User: Which surface of the target does this binder cover? The target is an SDR family oxidoreductase from Hyphomicrobiales, and the design is a 72-residue minibinder.

Target: MIVTSSNSGVFYDHEMIAYATSKHAAVAMVKQIAIDYGKHNVRVNALCPGWVDTPFNDAFTRQMGGRDALLAYVKGKNPMGRFASVEEIAEAILFLASDRSSFMTGHALVIDGGESVS

Starting binder: MTEEEQVRKLIDELIEKYPNSKTVVIILPPIGDGDLILLALLDPDSPERAILAVRVRPDGSDEIIYEDDADQ

Co-folded model of the target and the binder:
């Protein structure tokens, strides 16, 4: 993963709060943009990741009292009981960017270990 | 300028500069202060290489994280 994997890590370095189910407005924005830009033959999709294991969780890790405390907290947050790896997020980005999703636009792909449905 | 207006402006600029660009991935970060949209613009012919990555904030301000050379 040249840029997408690195950019996925960079994209998360400012975010420490779990995905809120109240992001309906952002998803609606993505859907409306996808509708409006379909005539330009541009697909527009969202990725909604859960907790990702990156070094940029450090401030929240410190707030929780260390990495072991953070892992215990995250274990209770999703059915899979763990962080996503950066590689797992990168694979989802690659899928959305590639022709493997060529008929897919206006979709919000959730990759969160089941947190949003639990 | 709203967050949506900034995203649309970036996509318009992408289409103008790269008329064969076909894919935009908008990452909605898991941290729910509600204020960050991460826009990744990817070349479908080389989906592992982003053309542009921009952090967009709710007030419409942005920060370019990565920008590729147009001669790729």
């Amino acid at each position: 993963m040249i840029v997408t994997s690195s950019n996925s890590g960079v994209f998360y370095d400012h975010e420490m709060i779990a995905y809120a189910t109240s992001k309906h407005a952002a998803v609606a924005m993505v859907k409306q943009i996808a509708i409006d830009y379909g005539k330009h033959n541009v697909r527009v999709n969202a990725l909604c990741p859960g907790w990702v294991d990156t070094p940029f969780n450090d401030a929240f890790t410190r707030q929780m009292g260390g990495r072991d405390a953070l892992l215990a907290y995250v274990k209770g947050k999703n059915p899979m009981g763990r962080f996503a790896s950066v590689e797992e997020i990168a694979e989802a980005i690659l899928f959305l960017a590639s022709d493997r999703s060529s008929f897919m636009t206006g979709h919000a792909l959730v990759i969160d270990g089941g947190e949003s449905v639990s | 300028m709203t967050e949506e207006e900034q995203v649309r402006k970036l996509i318009d600029e992408l289409i103008e500069k790269y008329p064969n660009s076909k894919t935009v991935v908008i990452i909605l970060p898991p941290i729910g202060d509600g204020d960050l949209i991460l826009l990744a613009l990817l070349d479908p012919d080389s989906p592992e290489r982003a053309i542009l990555a921009v952090r967009v904030r709710p007030d419409g301000s942005d920060e370019i994280i990565y920008e590729d050379d147009a001669d790729q």

Model: It covers the target's strand from Val42 to Pro49 and the helices beside it, one bearing Met29, Ile33 and Tyr37, the other Ile93 to Ala97. The binder pairs its first strand with that strand and lays its first helix alongside. All structures and outcomes here are computed, with no experiment behind them.

Each variant is made from the incumbent, the best design so far. Residues are the binder's unless assigned to the target.

User: Is the V25N+P30Y variant a tighter or a looser binder than the start?

Model: Looser, by prediction. Asn25 keeps valine's contact with target Leu96, though a polar amide probably suits leucine less. Position 30 trades target Pro49 and Gly50 for Tyr19, and the binder's Ile27 loses target Pro49. Either edit could be responsible.

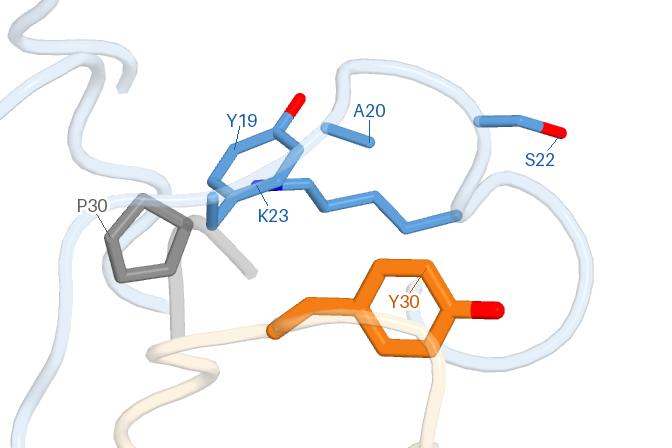
P30Y near target Tyr19 and Ser22, with the old binder laid onto the new pose, the old side chain gray, the new one orange and target residues blue. Here and below, any dashes link polar atoms that lie close in one sampled model; the text follows the consensus of the predictions, so the two can differ.

User: Following D33P+E48N, how does the binder compare with the incumbent?

Model: It is predicted to bind comparably. In the loops, Pro33 meets target Ser22 where aspartate had no steady partner, and position 48 still only grazes target Leu94. Pro30 gains a backbone hydrogen bond to target Tyr19 but loses target Pro49, so the changes may cancel.

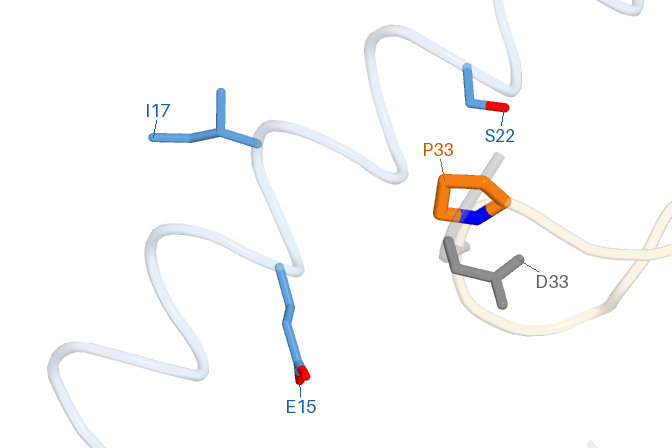
D33P with target Glu15, Ile17 and Ser22.

User: Does E4I+I31P sacrifice binding strength?

Model: Yes, predicted strength falls. In the helix, Ile4 adds target Ile33 to glutamate's contact with target Met29, while position 31 moves from target Glu15 to Tyr19. However, Arg8 loses target Ile33 and Val24 loses target Val44, which may outweigh the added packing.

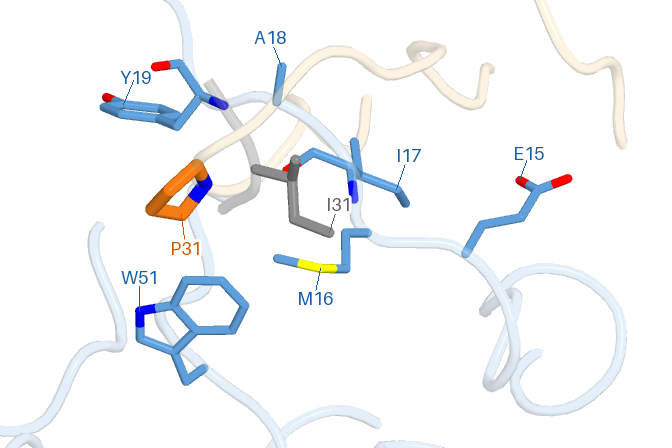
I31P with target Glu15 and Tyr19.

User: True or false: I11L+K22N would favor binding.

Model: False; it is expected to disfavor binding. Leu11 rests against target Tyr37 as isoleucine did. Lys22's backbone bonded to that of target Arg43, whereas Asn22 merely brushes target Asn41, suggesting that the strand pairing frays at this end.

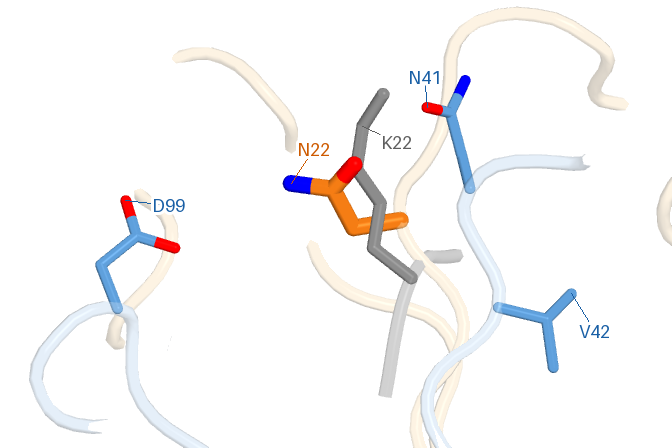
K22N with target Asn41, Val42 and Asp99.

User: Assess whether I15R+I31R+L36M damages binding.

Model: It doesn't; modelled binding is stable. Arg15 keeps isoleucine's packing against target Tyr37, His40 and Val42, plausibly through its long carbon stem, and hydrogen-bonds to the histidine. Position 31 stays on target Glu15, and Met36 newly reaches target Met29. Against these gains, the first strand loses packing on target Val30 and Val44.

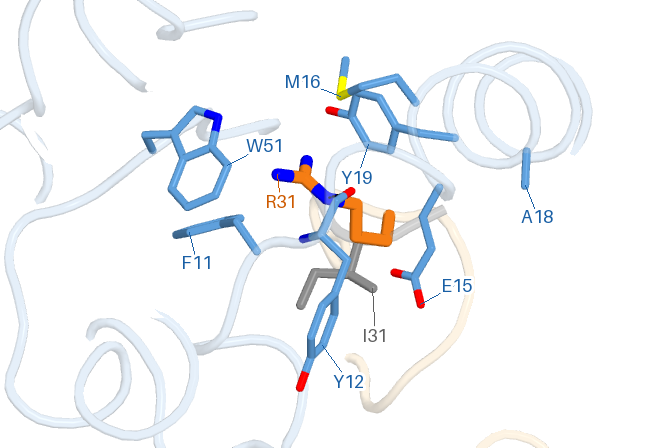
I31R with target Phe11, Glu15 and Tyr19.

User: Does R8S+S21F strengthen binding?

Model: No, predicted binding stays about the same. Ser8 retains target Tyr37 but gives up arginine's salt bridge to target Asp36 and its contact with target Ile33. Phe21 settles against target Val42, which serine hardly reached, perhaps compensating.

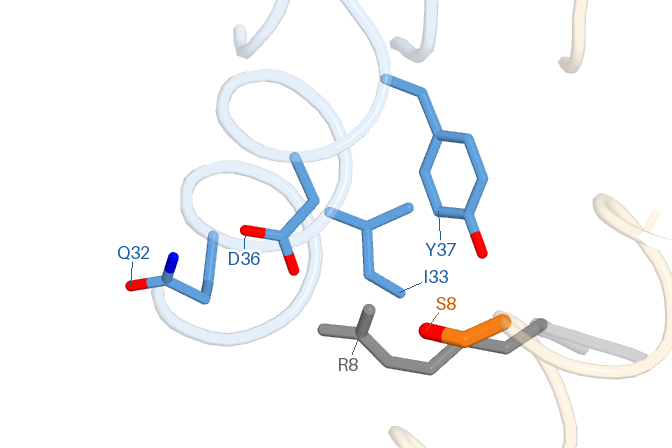
R8S with target Ile33, Asp36 and Tyr37.

User: Is the I31V+G32A+Y66W variant tighter or looser?

Model: Neither; computed affinity roughly matches the incumbent's. Val31 keeps target Glu15 and adds target Ala18, Ala32 gains target Tyr19, and position 66 still has no steady partner. Thr23's hydrogen bond to target Arg43 goes, possibly offsetting these additions.

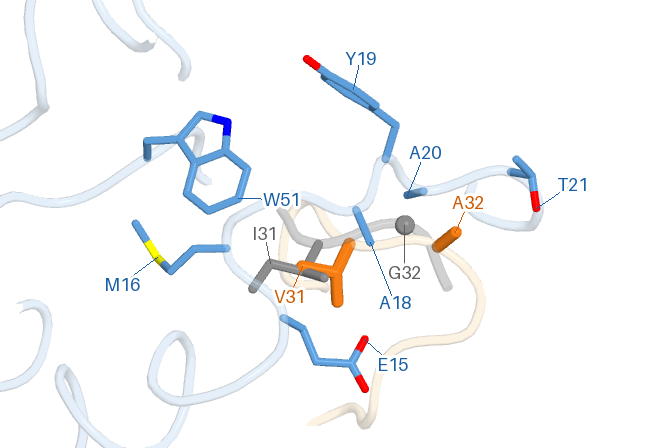
I31V+G32A with target Glu15, Ala18 and Tyr19.

User: How does the binder compare after E4L+I31V+A53V?

Model: It is predicted to bind far worse. Leu4 reaches target Ile33 as well as Met29, but Val31 loses target Glu15, and the first strand also loses contacts with target Val30, Arg43 and Pro49. Position 53 has no steady target contact before or after. Its extra bulk might disturb the binder's fold, but no edit is isolated.

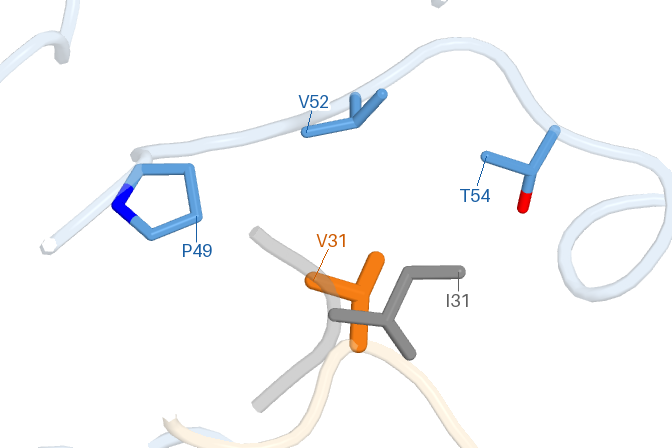
I31V with target Pro49, Val52 and Thr54, the old binder laid onto the new pose.

User: Does I11L+I27S+L28A cost binding strength?

Model: No, predicted strength is preserved, though in a different pose. Ala28 loses leucine's packing against target Ala26, Ala46 and Cys48. Position 27 leaves target Pro49 and, as serine, pairs its backbone with target Asn45 and Leu47, while Leu11 adds target Val42. The rearrangement may absorb the loss of two large side chains.

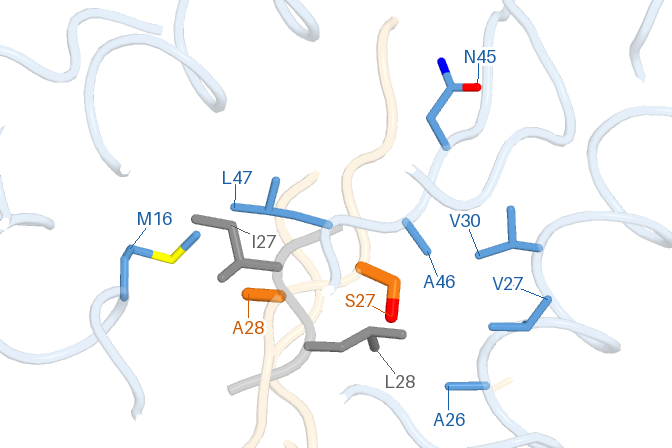
I27S+L28A with target Asn45, Ala46 and Leu47.

User: True or false: I11V+A40V would favor binding.

Model: False; the prediction is weaker binding. The shorter Val11 still touches target Tyr37, and position 40 has no steady target contact either way. The pose shifts, but the contacts don't explain the decline.

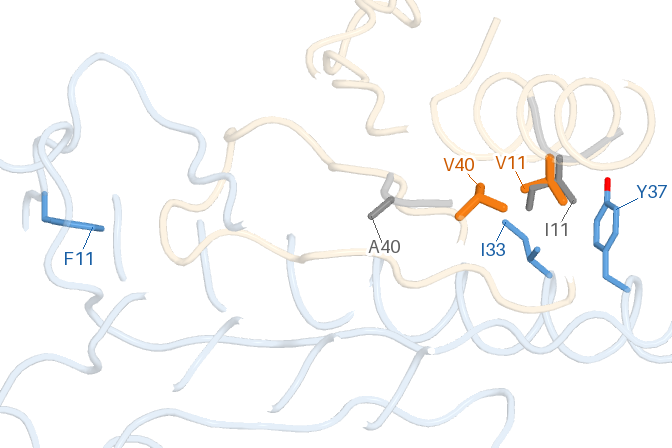
I11V+A40V with target Phe11, Ile33 and Tyr37.

User: Assess whether V24T+V25I damages binding.

Model: It doesn't; predicted binding improves, and this variant replaces the start as the incumbent. The strand slides by one residue. Position 25 leaves target Leu96 and takes over Val24's role, pairing with the backbone of target Arg43 and Asn45 and packing against target Val44. Thr24 inherits Thr23's hydrogen bond to target Arg43 and its contact with target Ala97.

Lys22 also gains a salt bridge to target Asp99, and Val7 reaches target Met29. Both new side chains are beta-branched, which suits a strand, and placing a hydroxyl by the arginine and a hydrocarbon by the valine probably favors this alignment.

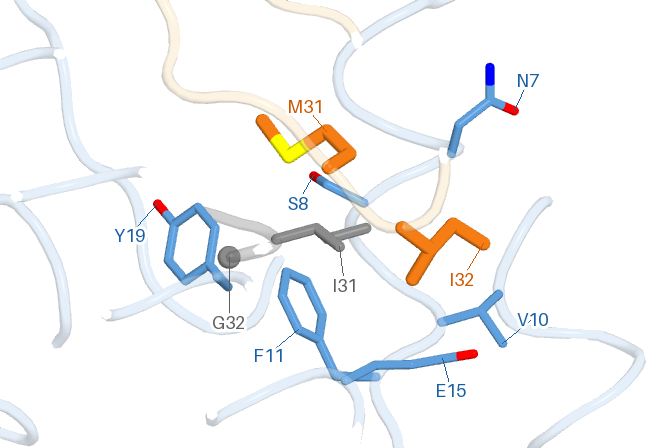
I31M+G32I with target Glu15 and Tyr19, the old binder laid onto the new pose.

User: Before V24T+V25I in the sequence of variants comes I31M+G32I, made from the start. Does it strengthen binding?

Model: No, predicted binding stays about level with the start. Position 31 exchanges target Glu15 for Tyr19, and Ile32, like glycine, finds no steady partner, so its added bulk seems to go unused. Thr23's bond to target Arg43 and Val24's packing against target Val44 are lost. Of these two variants, only V24T+V25I is carried forward.

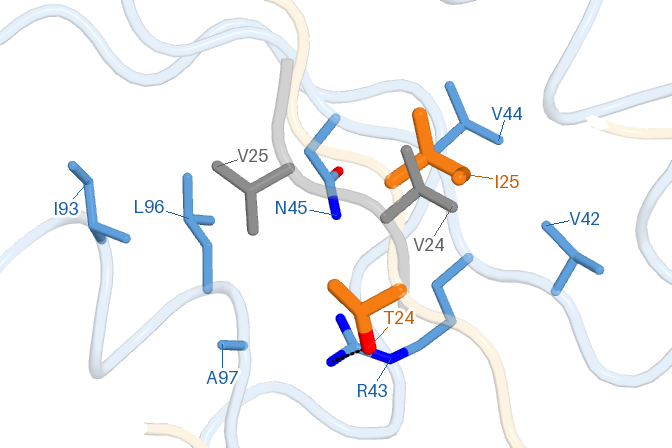
V24T+V25I with target Arg43, Val44, Asn45 and Ala97.

User: Is the K9A+P30D variant tighter or looser than the new incumbent?

Model: Neither; expected affinity is about equal. Position 9 has no steady target contact as lysine or alanine. Pro30 only skims target Thr21 and Ala26 in the incumbent, and Asp30 only skims target Ser22, so little changes at the interface.

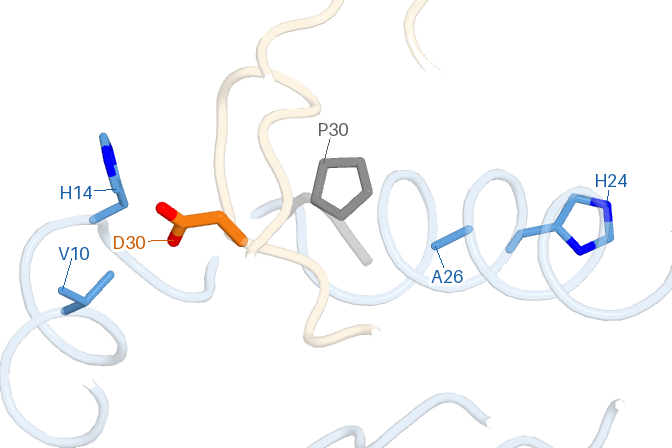
P30D with target His14, His24 and Ala26.

User: Following V7T+Y66V, how does binding compare?

Model: It is predicted to be far worse. Val7 lies against target Met29 and Ile33, whereas Thr7 keeps only the latter. Position 66 goes from no steady contact to grazing target Val3. A hydroxyl in a greasy patch is a plausible cause, though losing the tyrosine could also affect the binder's fold.

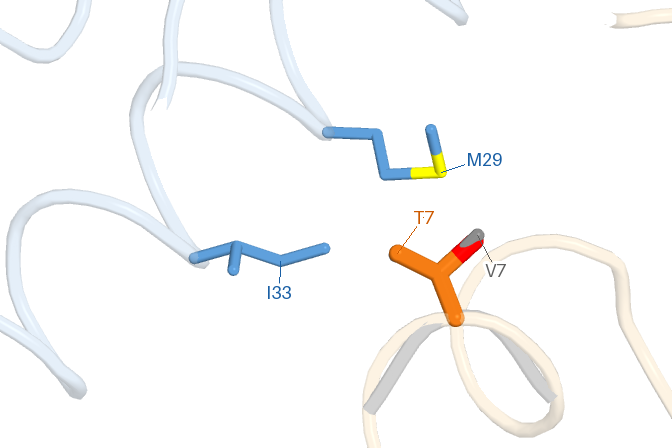
V7T with target Met29 and Ile33.

User: Does P30Q+I31L+E48L sacrifice binding strength?

Model: No, modelled strength holds. Gln30 gains target Met16, and Leu31 keeps isoleucine's contact with target Tyr19. Leu48 covers target Leu94, Ala97 and Ser98, where glutamate made only a glancing touch. The contacts don't explain why this extra packing brings no clear benefit.

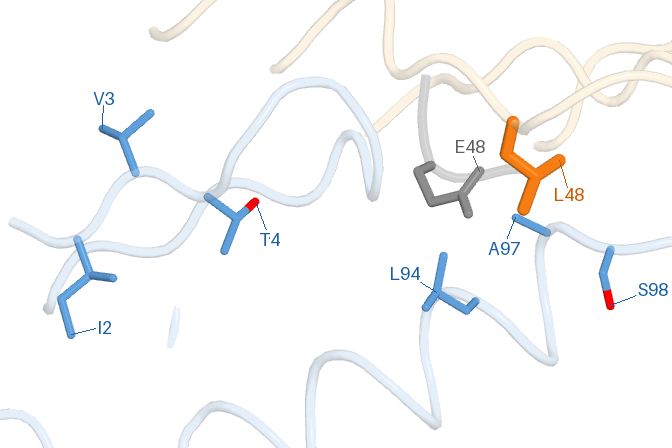
E48L with target Leu94, Ala97 and Ser98.

User: True or false: P30D+L41F+V56I would favor binding.

Model: True, by prediction, and this variant becomes the incumbent. Phe41 keeps leucine's contact with target Ala97 and extends to target Ile93. Asp30 lies against target Lys23, where proline made little contact, and position 56 still lacks a steady partner. Since P30D brings no gain alongside K9A, the larger ring on a hydrophobic helix face is a likely contributor, though it isn't isolated.

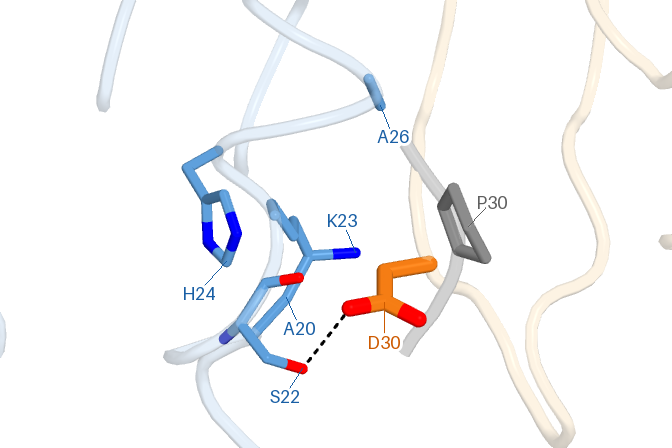
P30D with target Ser22, Lys23 and Ala26.

User: Assess whether E4V+I27P+I31L damages binding.

Model: It does; predicted binding suffers. Val4 touches target Met29 and Ile33 as glutamate did, while position 31 loses target His14. Pro27 touches more residues than isoleucine did, but it has no backbone NH to donate, and the hydrogen bond with target Asn45 disappears. That break in the pairing probably contributes.

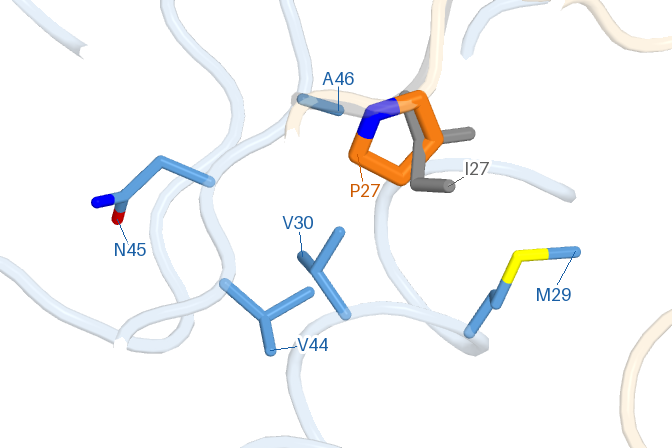
I27P with target Val30, Asn45 and Ala46.

User: Which design is best overall?

Model: The one carrying V24T+V25I+P30D+L41F+V56I. It is predicted to bind far better than the start, and its interface is modelled with confidence.

Final binder: MTEEEQVRKLIDELIEKYPNSKTTIIILPDIGDGDLILLAFLDPDSPERAILAVRIRPDGSDEIIYEDDADQ

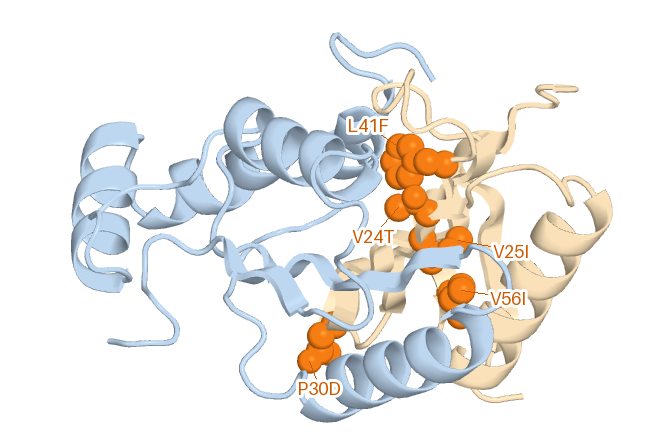
The final complex, with the target pale blue, the binder pale orange and side chains that differ from the start as orange spheres.

User: What does this target want from a binder?

Model: The predictions favor continuous backbone pairing from Thr23, Ile25 and Ile27 to target Asn41, Arg43, Asn45 and Leu47. That strand carries a small polar side chain at 24, by target Arg43, and branched hydrophobic ones from 25 to 28.

On one flank, they favor aliphatic side chains at 7 and 11, against target Met29, Ile33 and Tyr37. On the other, they favor a large hydrophobic group such as Phe41 over target Ile93 and Ala97. Charged residues border the site, with Arg8, Lys22 and Asp30 meeting target Asp36, Asp99 and Lys23 respectively.

They lean against proline at 27, polar residues at 7 or 25, asparagine at 22 and hydrophobic replacements for Glu4, while extra contacts around positions 31 to 33 bring no clear gain. Every variant combines edits, so each of these preferences remains an inference.